Interviewer: The target is an oxidoreductase FAD/NAD(P)-binding domain-containing protein from Pentapetalae.

Target sequence: MKKHIGMIAGGTGITPMLQIIEAILKNPDDSTQVSLIYANVSPDDILLKQKLDVLAASHPNLKIFYTVDNPSKNWMGGTGYISKDMVVKGLPGPSDDSLILVCGPPGMMKHISGDKAKDRSQGELTGLLKELGFTEEMVYKF

Starting nanobody, numbered sequentially like the target: QVQLVESGGGLVQVGGSLRLSCVVSGSSFSLSIMGWYRQAPGKRREMVADIFADVPPQYAGSVKGRFTISRDNAKKTSYLQMNNVKPEDTGVYYCRLLRGRDYWGQGTQVTVSS

Backbone model:
Amino acid sequence: MKKHIGMIAGGTGITPMLQIIEAILKNPDDSTQVSLIYANVSPDDILLKQKLDVLAASHPNLKIFYTVDNPSKNWMGGTGYISKDMVVKGLPGPSDDSLILVCGPPGMMKHISGDKAKDRSQGELTGLLKELGFTEEMVYKF
Amino acid sequence: QVQLVESGGGLVQVGGSLRLSCVVSGSSFSLSIMGWYRQAPGKRREMVADIFADVPPQYAGSVKGRFTISRDNAKKTSYLQMNNVKPEDTGVYYCRLLRGRDYWGQGTQVTVSS
Repeated sequence: MKKHIGMIAGGTGITPMLQIIEAILKNPDDSTQVSLIYANVSPDDILLKQKLDVLAASHPNLKIFYTVDNPSKNWMGGTGYISKDMVVKGLPGPSDDSLILVCGPPGMMKHISGDKAKDRSQGELTGLLKELGFTEEMVYKF
Repeated sequence: QVQLVESGGGLVQVGGSLRLSCVVSGSSFSLSIMGWYRQAPGKRREMVADIFADVPPQYAGSVKGRFTISRDNAKKTSYLQMNNVKPEDTGVYYCRLLRGRDYWGQGTQVTVSS
């Protein structure tokens, strides 16, 4: 049974995701599947895109889907807010062997998973991931 | 079968230090979120600290600057270093492993005395 990590990042929220991606990819015996949805305002705002594309091209266990609010004429990724359809197609479904990591601006966090609690604990799972059947133990907010 | 065993609890004086350990046996450790939680009598279980891979740990505000979570992947062990303890740190401390499924230890008692 393969382990699968799904990642939802917005803007600078990519930073902890890349650290984890690189840790997995450095170990050739690690077969963990990694799927990333990375949301930004425009294609020019996508931090680290060239590095991420090189990593995805060279590692079959890493898949990346970009979505932007304001696409350019030649944009081939997704458009708009992260939707249920994007998550269903781009990330692992709810299971004992999957974990969804979420890190991004407050609006994205509220939409996707809900905010962390005031005491900096994970807080209640709400939003899109709850509607898709994920449980609190399947989701980690940065 | 995944098992989590906490150790290192006990009696500690106000301002003192204590180190808790959690040894994980069974399933994979390295790509799991390790956490420490605590529960005082009559209160809900609350988060103390979380750690995942090389990402900087997260702490509850009440313990930030005093407690340090760490992990040793080779030993499959998570540590909670508790420094400058206060009476409100008294409670049962639980180790948590999270990776698509939620695993808890049995808890270890920490009692802070003056």

Designer: All structures and binding effects here are predicted by computation, not measured in a laboratory.

Interviewer: What does D50S+R101Q do, in the binder's CDR2 and CDR3?

Designer: It is predicted to weaken binding. Both replacements remove a charge, but neither this design nor the starting one has a reliable pose, so contacts cannot explain the result. The starting sequence remains the parent.

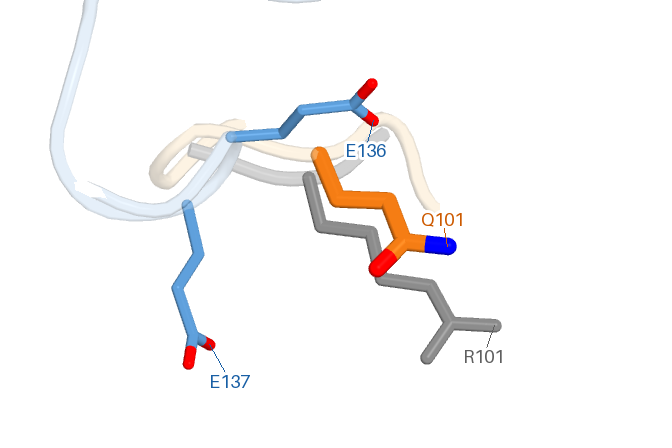
R101Q near target E136 and E137, with the parent laid onto the new pose; old side chains are gray, new ones orange and target residues blue. Only one of the repeated predictions is pictured each time, with dashes for its possible hydrogen bonds; the text follows the consensus of the predictions, so the two can differ.

Interviewer: And D50Y alone?

Designer: Affinity is expected to fall. An aromatic ring replaces a small acid, but the binder's placement is still too uncertain to say why that hurts. D50 stays.

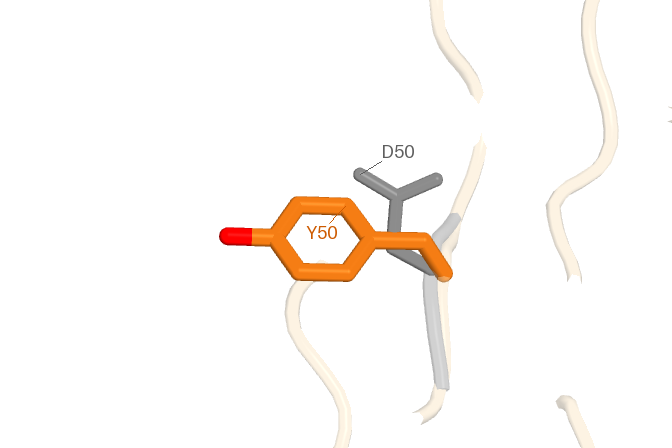
D50Y, with the parent laid onto the new pose and no target residue close enough to draw.

Interviewer: What about R99T in CDR3?

Designer: This is predicted to stabilize the complex, and it becomes the parent. A credible pose emerges, with binder T99 grazing target K3, D96, S98 and L99. A long, positive arginine may fit poorly there, particularly beside a lysine.

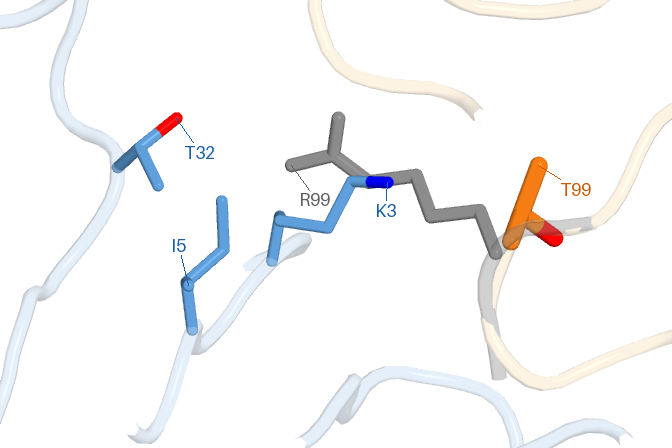
R99T with target K3, I5 and T32.

Interviewer: How does S32F in CDR1 fare?

Designer: The modelled interface deteriorates, so the parent stands. Neither side chain makes lasting contact with the target. Binder L98 gains target L99, but binder L31 leaves target T32, and binder G100 loses its backbone hydrogen bond to target E137. In this setting, the ring seems to disturb its surroundings without finding a partner.

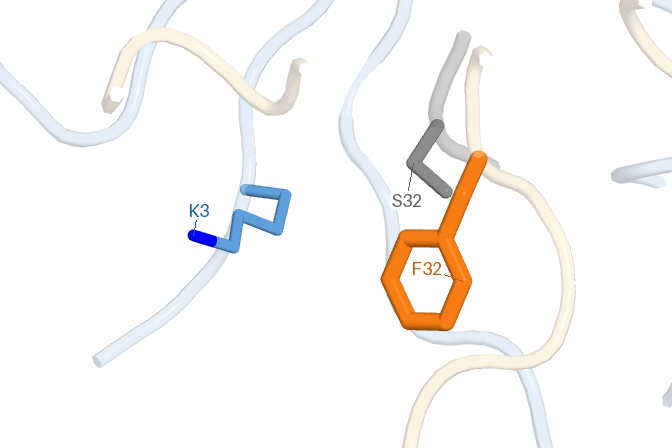
S32F with target K3.

Interviewer: What happens with F52I+P56V in CDR2?

Designer: The pair is expected to enhance affinity, and both are kept. Binder F52 lies against target I20 and L101, whereas I52 meets I20, Y140 and F142. Binder P56 only brushes target Q19, while V56 rests on P16, Q19, I20 and F142.

Binder V55 trades target P16 and F142 for Q19 and A23, and binder Q58 loses a hydrogen bond to target K116. Branched aliphatic side chains plausibly suit this largely hydrophobic patch, though neither replacement can be credited alone.

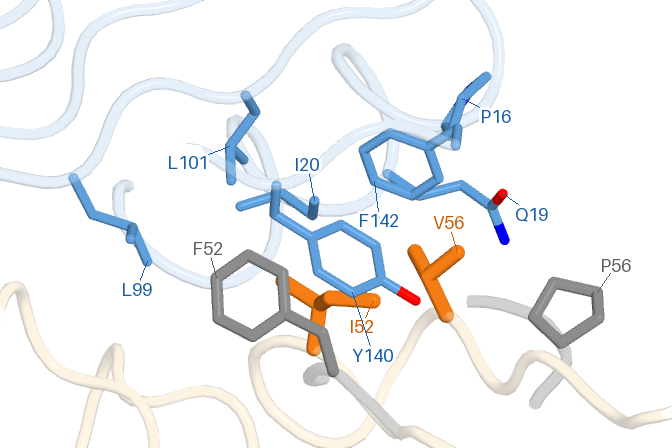
F52I+P56V with target P16, Q19, I20, Y140 and F142.

Interviewer: And Q58R in the same loop?

Designer: It is predicted to destabilize the complex severely. The parent's Q58 lightly contacts target Y140 and F142, but with arginine the pose becomes unreliable. A longer, positive side chain may be unwelcome near target K116. Q58 stays.

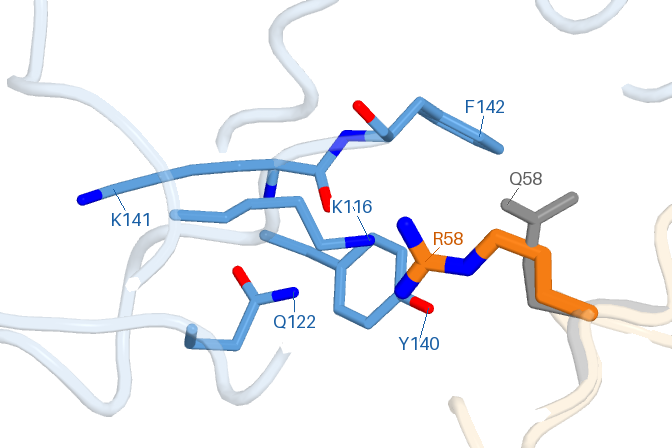
Q58R laid onto the parent's pose, with target K116, Y140, K141 and F142.

Interviewer: What does L31S+I33V do in CDR1?

Designer: The modelled interface improves, giving a new parent. Binder L31 leans on target I5, I24 and T32, while S31 keeps to T32 and hydrogen-bonds with it. Binder V33 retains the contact I33 has with target Y140 but gives up target L99. The new polar bond may outweigh the lost hydrophobic contact, although the replacements act together here.

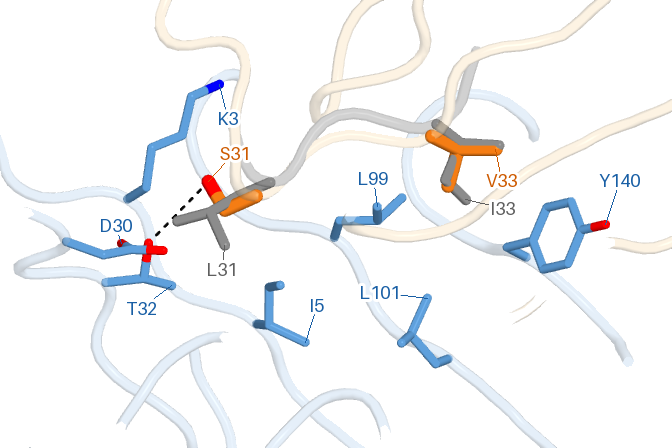
L31S+I33V with target I5, D30, T32, L99 and Y140.

Interviewer: How about G100R in CDR3?

Designer: Binding is predicted to weaken sharply, and the replacement is dropped. Binder G100 skims target S95, D96, S98, L99, E137 and M138, while the arginine design has no dependable pose. Despite the nearby acids, there may be too little room, or the loop may need glycine's backbone freedom.

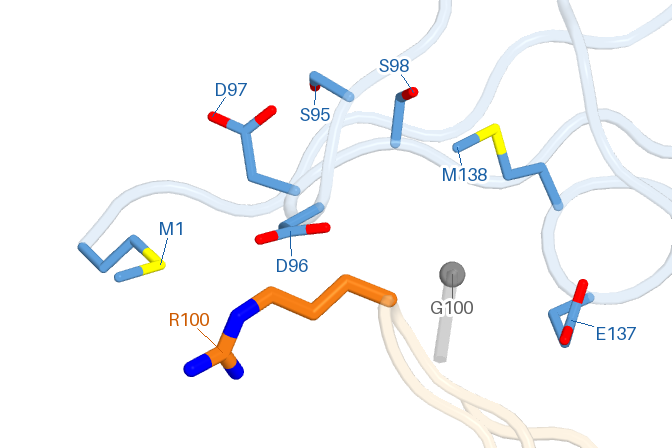
G100R with target S95, D96, S98, E137 and M138.

Interviewer: And D102A, further along that loop?

Designer: That is predicted to strengthen binding and carries forward. Binder D102 puts a negative charge beside target E137. Alanine keeps the contact and adds a hydrogen bond involving the backbone, so relief of repulsion is the likely reason. Binder T99 also bonds to the backbone of target D96, although binder L98 loses target Y140.

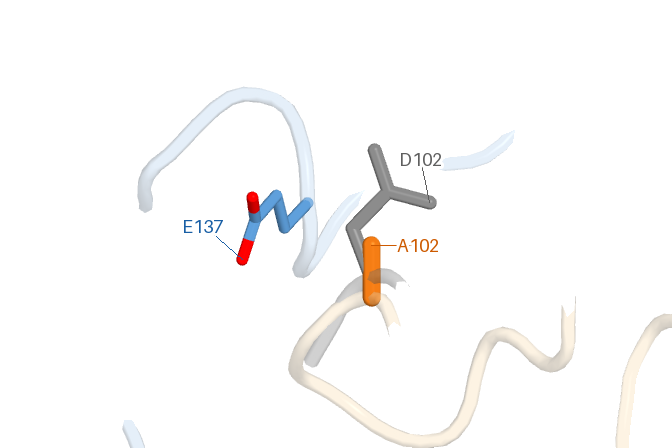
D102A with target E137.

Interviewer: What does S31L do to this parent?

Designer: It is expected to reduce affinity, so serine stays. Binder S31 now hydrogen-bonds to target D30 and T32. Leucine touches both, plus target I24, but cannot make those side-chain bonds. Binder A53 gains target I20, yet a small polar residue apparently serves position 31 better.

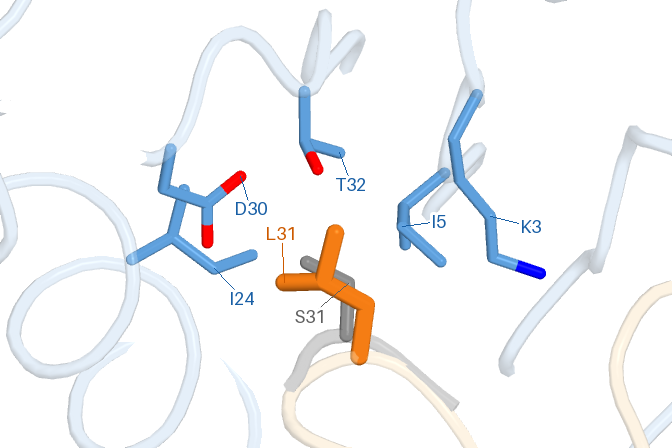
S31L with target I24, D30 and T32.

Interviewer: What about I52Q+G100R, spanning CDR2 and CDR3?

Designer: The modelled interface deteriorates badly, and the parent stands. No trustworthy pose remains. Glutamine puts a polar group where binder I52 meets target I20, Y140 and F142, but G100R is already very damaging alone, so the effect of I52Q is unknown.

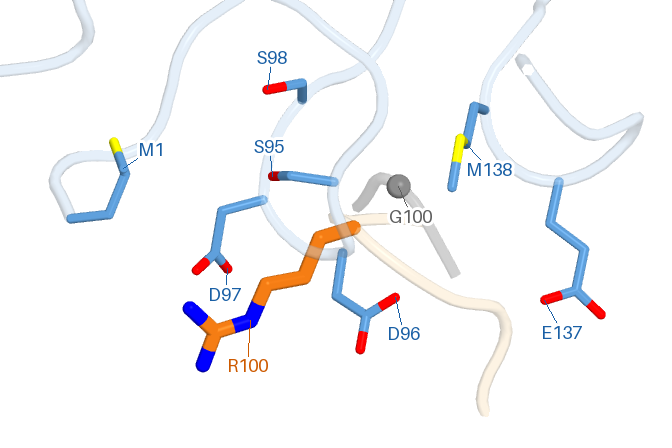
G100R from I52Q+G100R, laid onto the parent's pose, with target S95, D96, S98 and E137.

Interviewer: How does S28D+S32F fare in CDR1?

Designer: It is predicted to stabilize the complex and becomes the parent. Both binder serines merely graze target K3. Now D28 makes a backbone hydrogen bond with K3, and F32 nestles against target K3, I5 and L99. Binder F29 also reaches K3, binder S31 trades target T32 for I24, and binder T99 pairs backbone to backbone with target S98.

Alone in an earlier parent, S32F finds no partner. Its fit here may depend on D28, on the intervening replacements, or on both.

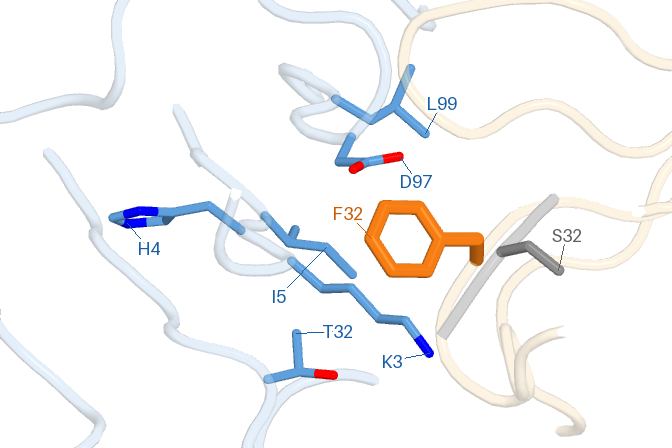
S32F from S28D+S32F, with target K3, I5 and L99.

Interviewer: And D28Y+A102G, in CDR1 and CDR3?

Designer: Predicted binding weakens, so neither is kept. Binder Y28 loses the bond to target K3 and finds no lasting substitute. Binder G102 keeps the backbone bond with target E137 but lacks alanine's close contact. Binder F32 also loses target I5, and binder S31 exchanges target I24 and D30 for I5. Either replacement could be responsible.

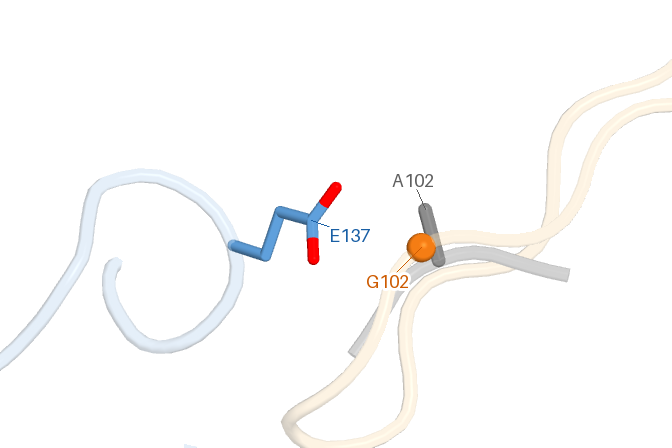
A102G from D28Y+A102G, with target E137.

Interviewer: What comes of D28S+S31I?

Designer: This pair is predicted to destabilize the complex, and the parent stays. Binder D28's bond to target K3 disappears, as do binder S31's contact with target I24 and hydrogen bond to D30. Neither new residue engages steadily, and binder F29 leaves K3 too. CDR1 seems to loosen, though the blame cannot be divided.

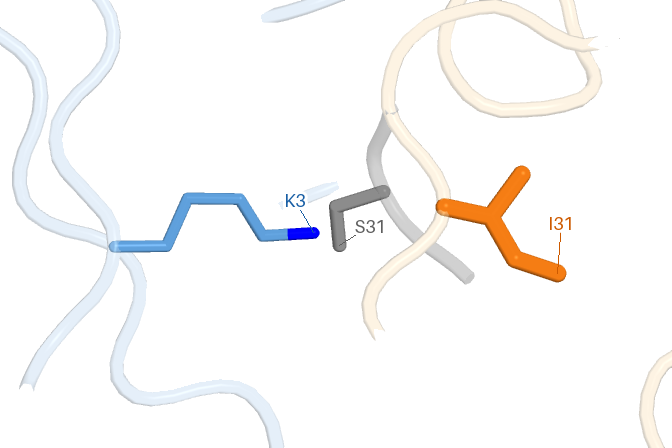
S31I from D28S+S31I, with the parent laid onto the new pose and target K3 drawn.

Interviewer: What about G100Y?

Designer: Affinity is expected to drop steeply, so glycine remains. Tyrosine settles against target K3, H4, D97 and S98, but the pose shifts. Binder S31 loses target I24, binder F32 loses target L99, and binder V55 loses target I20. As with arginine, bulk here seems incompatible with the parent's fit.

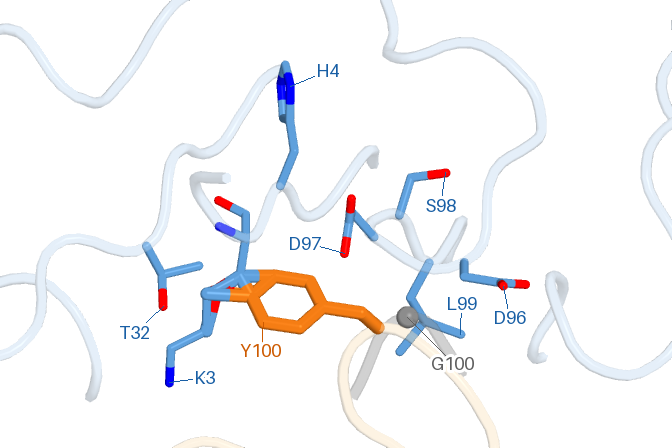
G100Y, with the parent laid onto the new pose, beside target K3, H4, D97 and S98.

Interviewer: And R101N in CDR3?

Designer: The modelled interface deteriorates, and R101 stays. Both side chains contact target D96, but asparagine lacks a complementary charge, which may matter. Binder A102 loses its bond to target E137, and binder F29 leaves target K3. Binder D28 swaps its backbone bond with K3 for a salt bridge, and binder S31 bonds to target T32 again, apparently without compensating.

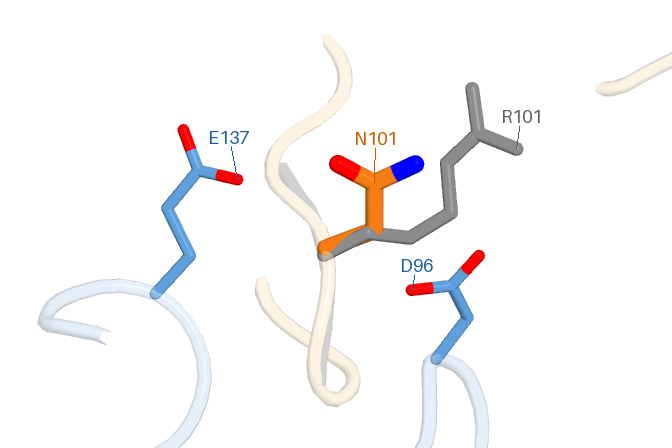
R101N with target D96 and E137.

Interviewer: Which design is best overall?

Designer: The one carrying S28D+L31S+S32F+I33V+F52I+P56V+R99T+D102A. It is predicted to bind far more strongly than the starting nanobody, with a confidently modelled interface.

Its sequence: QVQLVESGGGLVQVGGSLRLSCVVSGSDFSSFVMGWYRQAPGKRREMVADIIADVVPQYAGSVKGRFTISRDNAKKTSYLQMNNVKPEDTGVYYCRLLTGRAYWGQGTQVTVSS

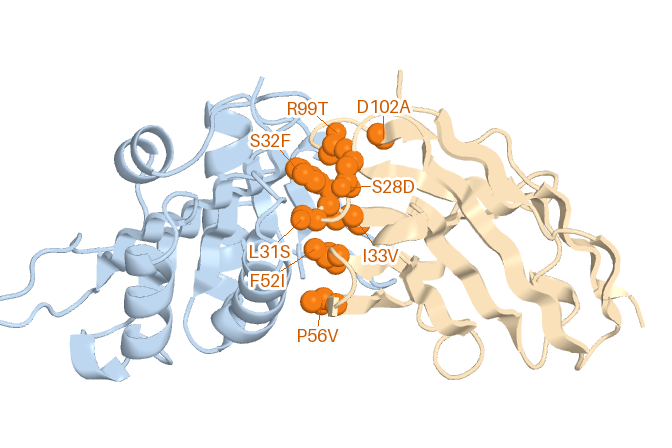
The whole final complex, with the target pale blue, the binder pale orange and side chains that differ from the start as orange spheres.

Interviewer: What does this target want from a binder?

Designer: In CDR2, the predictions favor branched hydrophobic residues at 52, 55 and 56, covering target P16, Q19, I20, A23 and F142. Binder V33, D50, I52 and Q58 surround target Y140, with D50 hydrogen-bonding to it.

In CDR1, they favor D28 and F29 at target K3, a small polar residue at 31 near target D30, and F32 where it can reach target I5 and L99. In CDR3, they favor threonine at 99 bonding to the target's backbone, glycine at 100, arginine at 101 beside target D96, and uncharged alanine at 102 against target E137.

They disfavor bulk at binder position 100, arginine at 58 or 99, tyrosine at 50, a large hydrophobic residue at 31, and an acid facing target E137.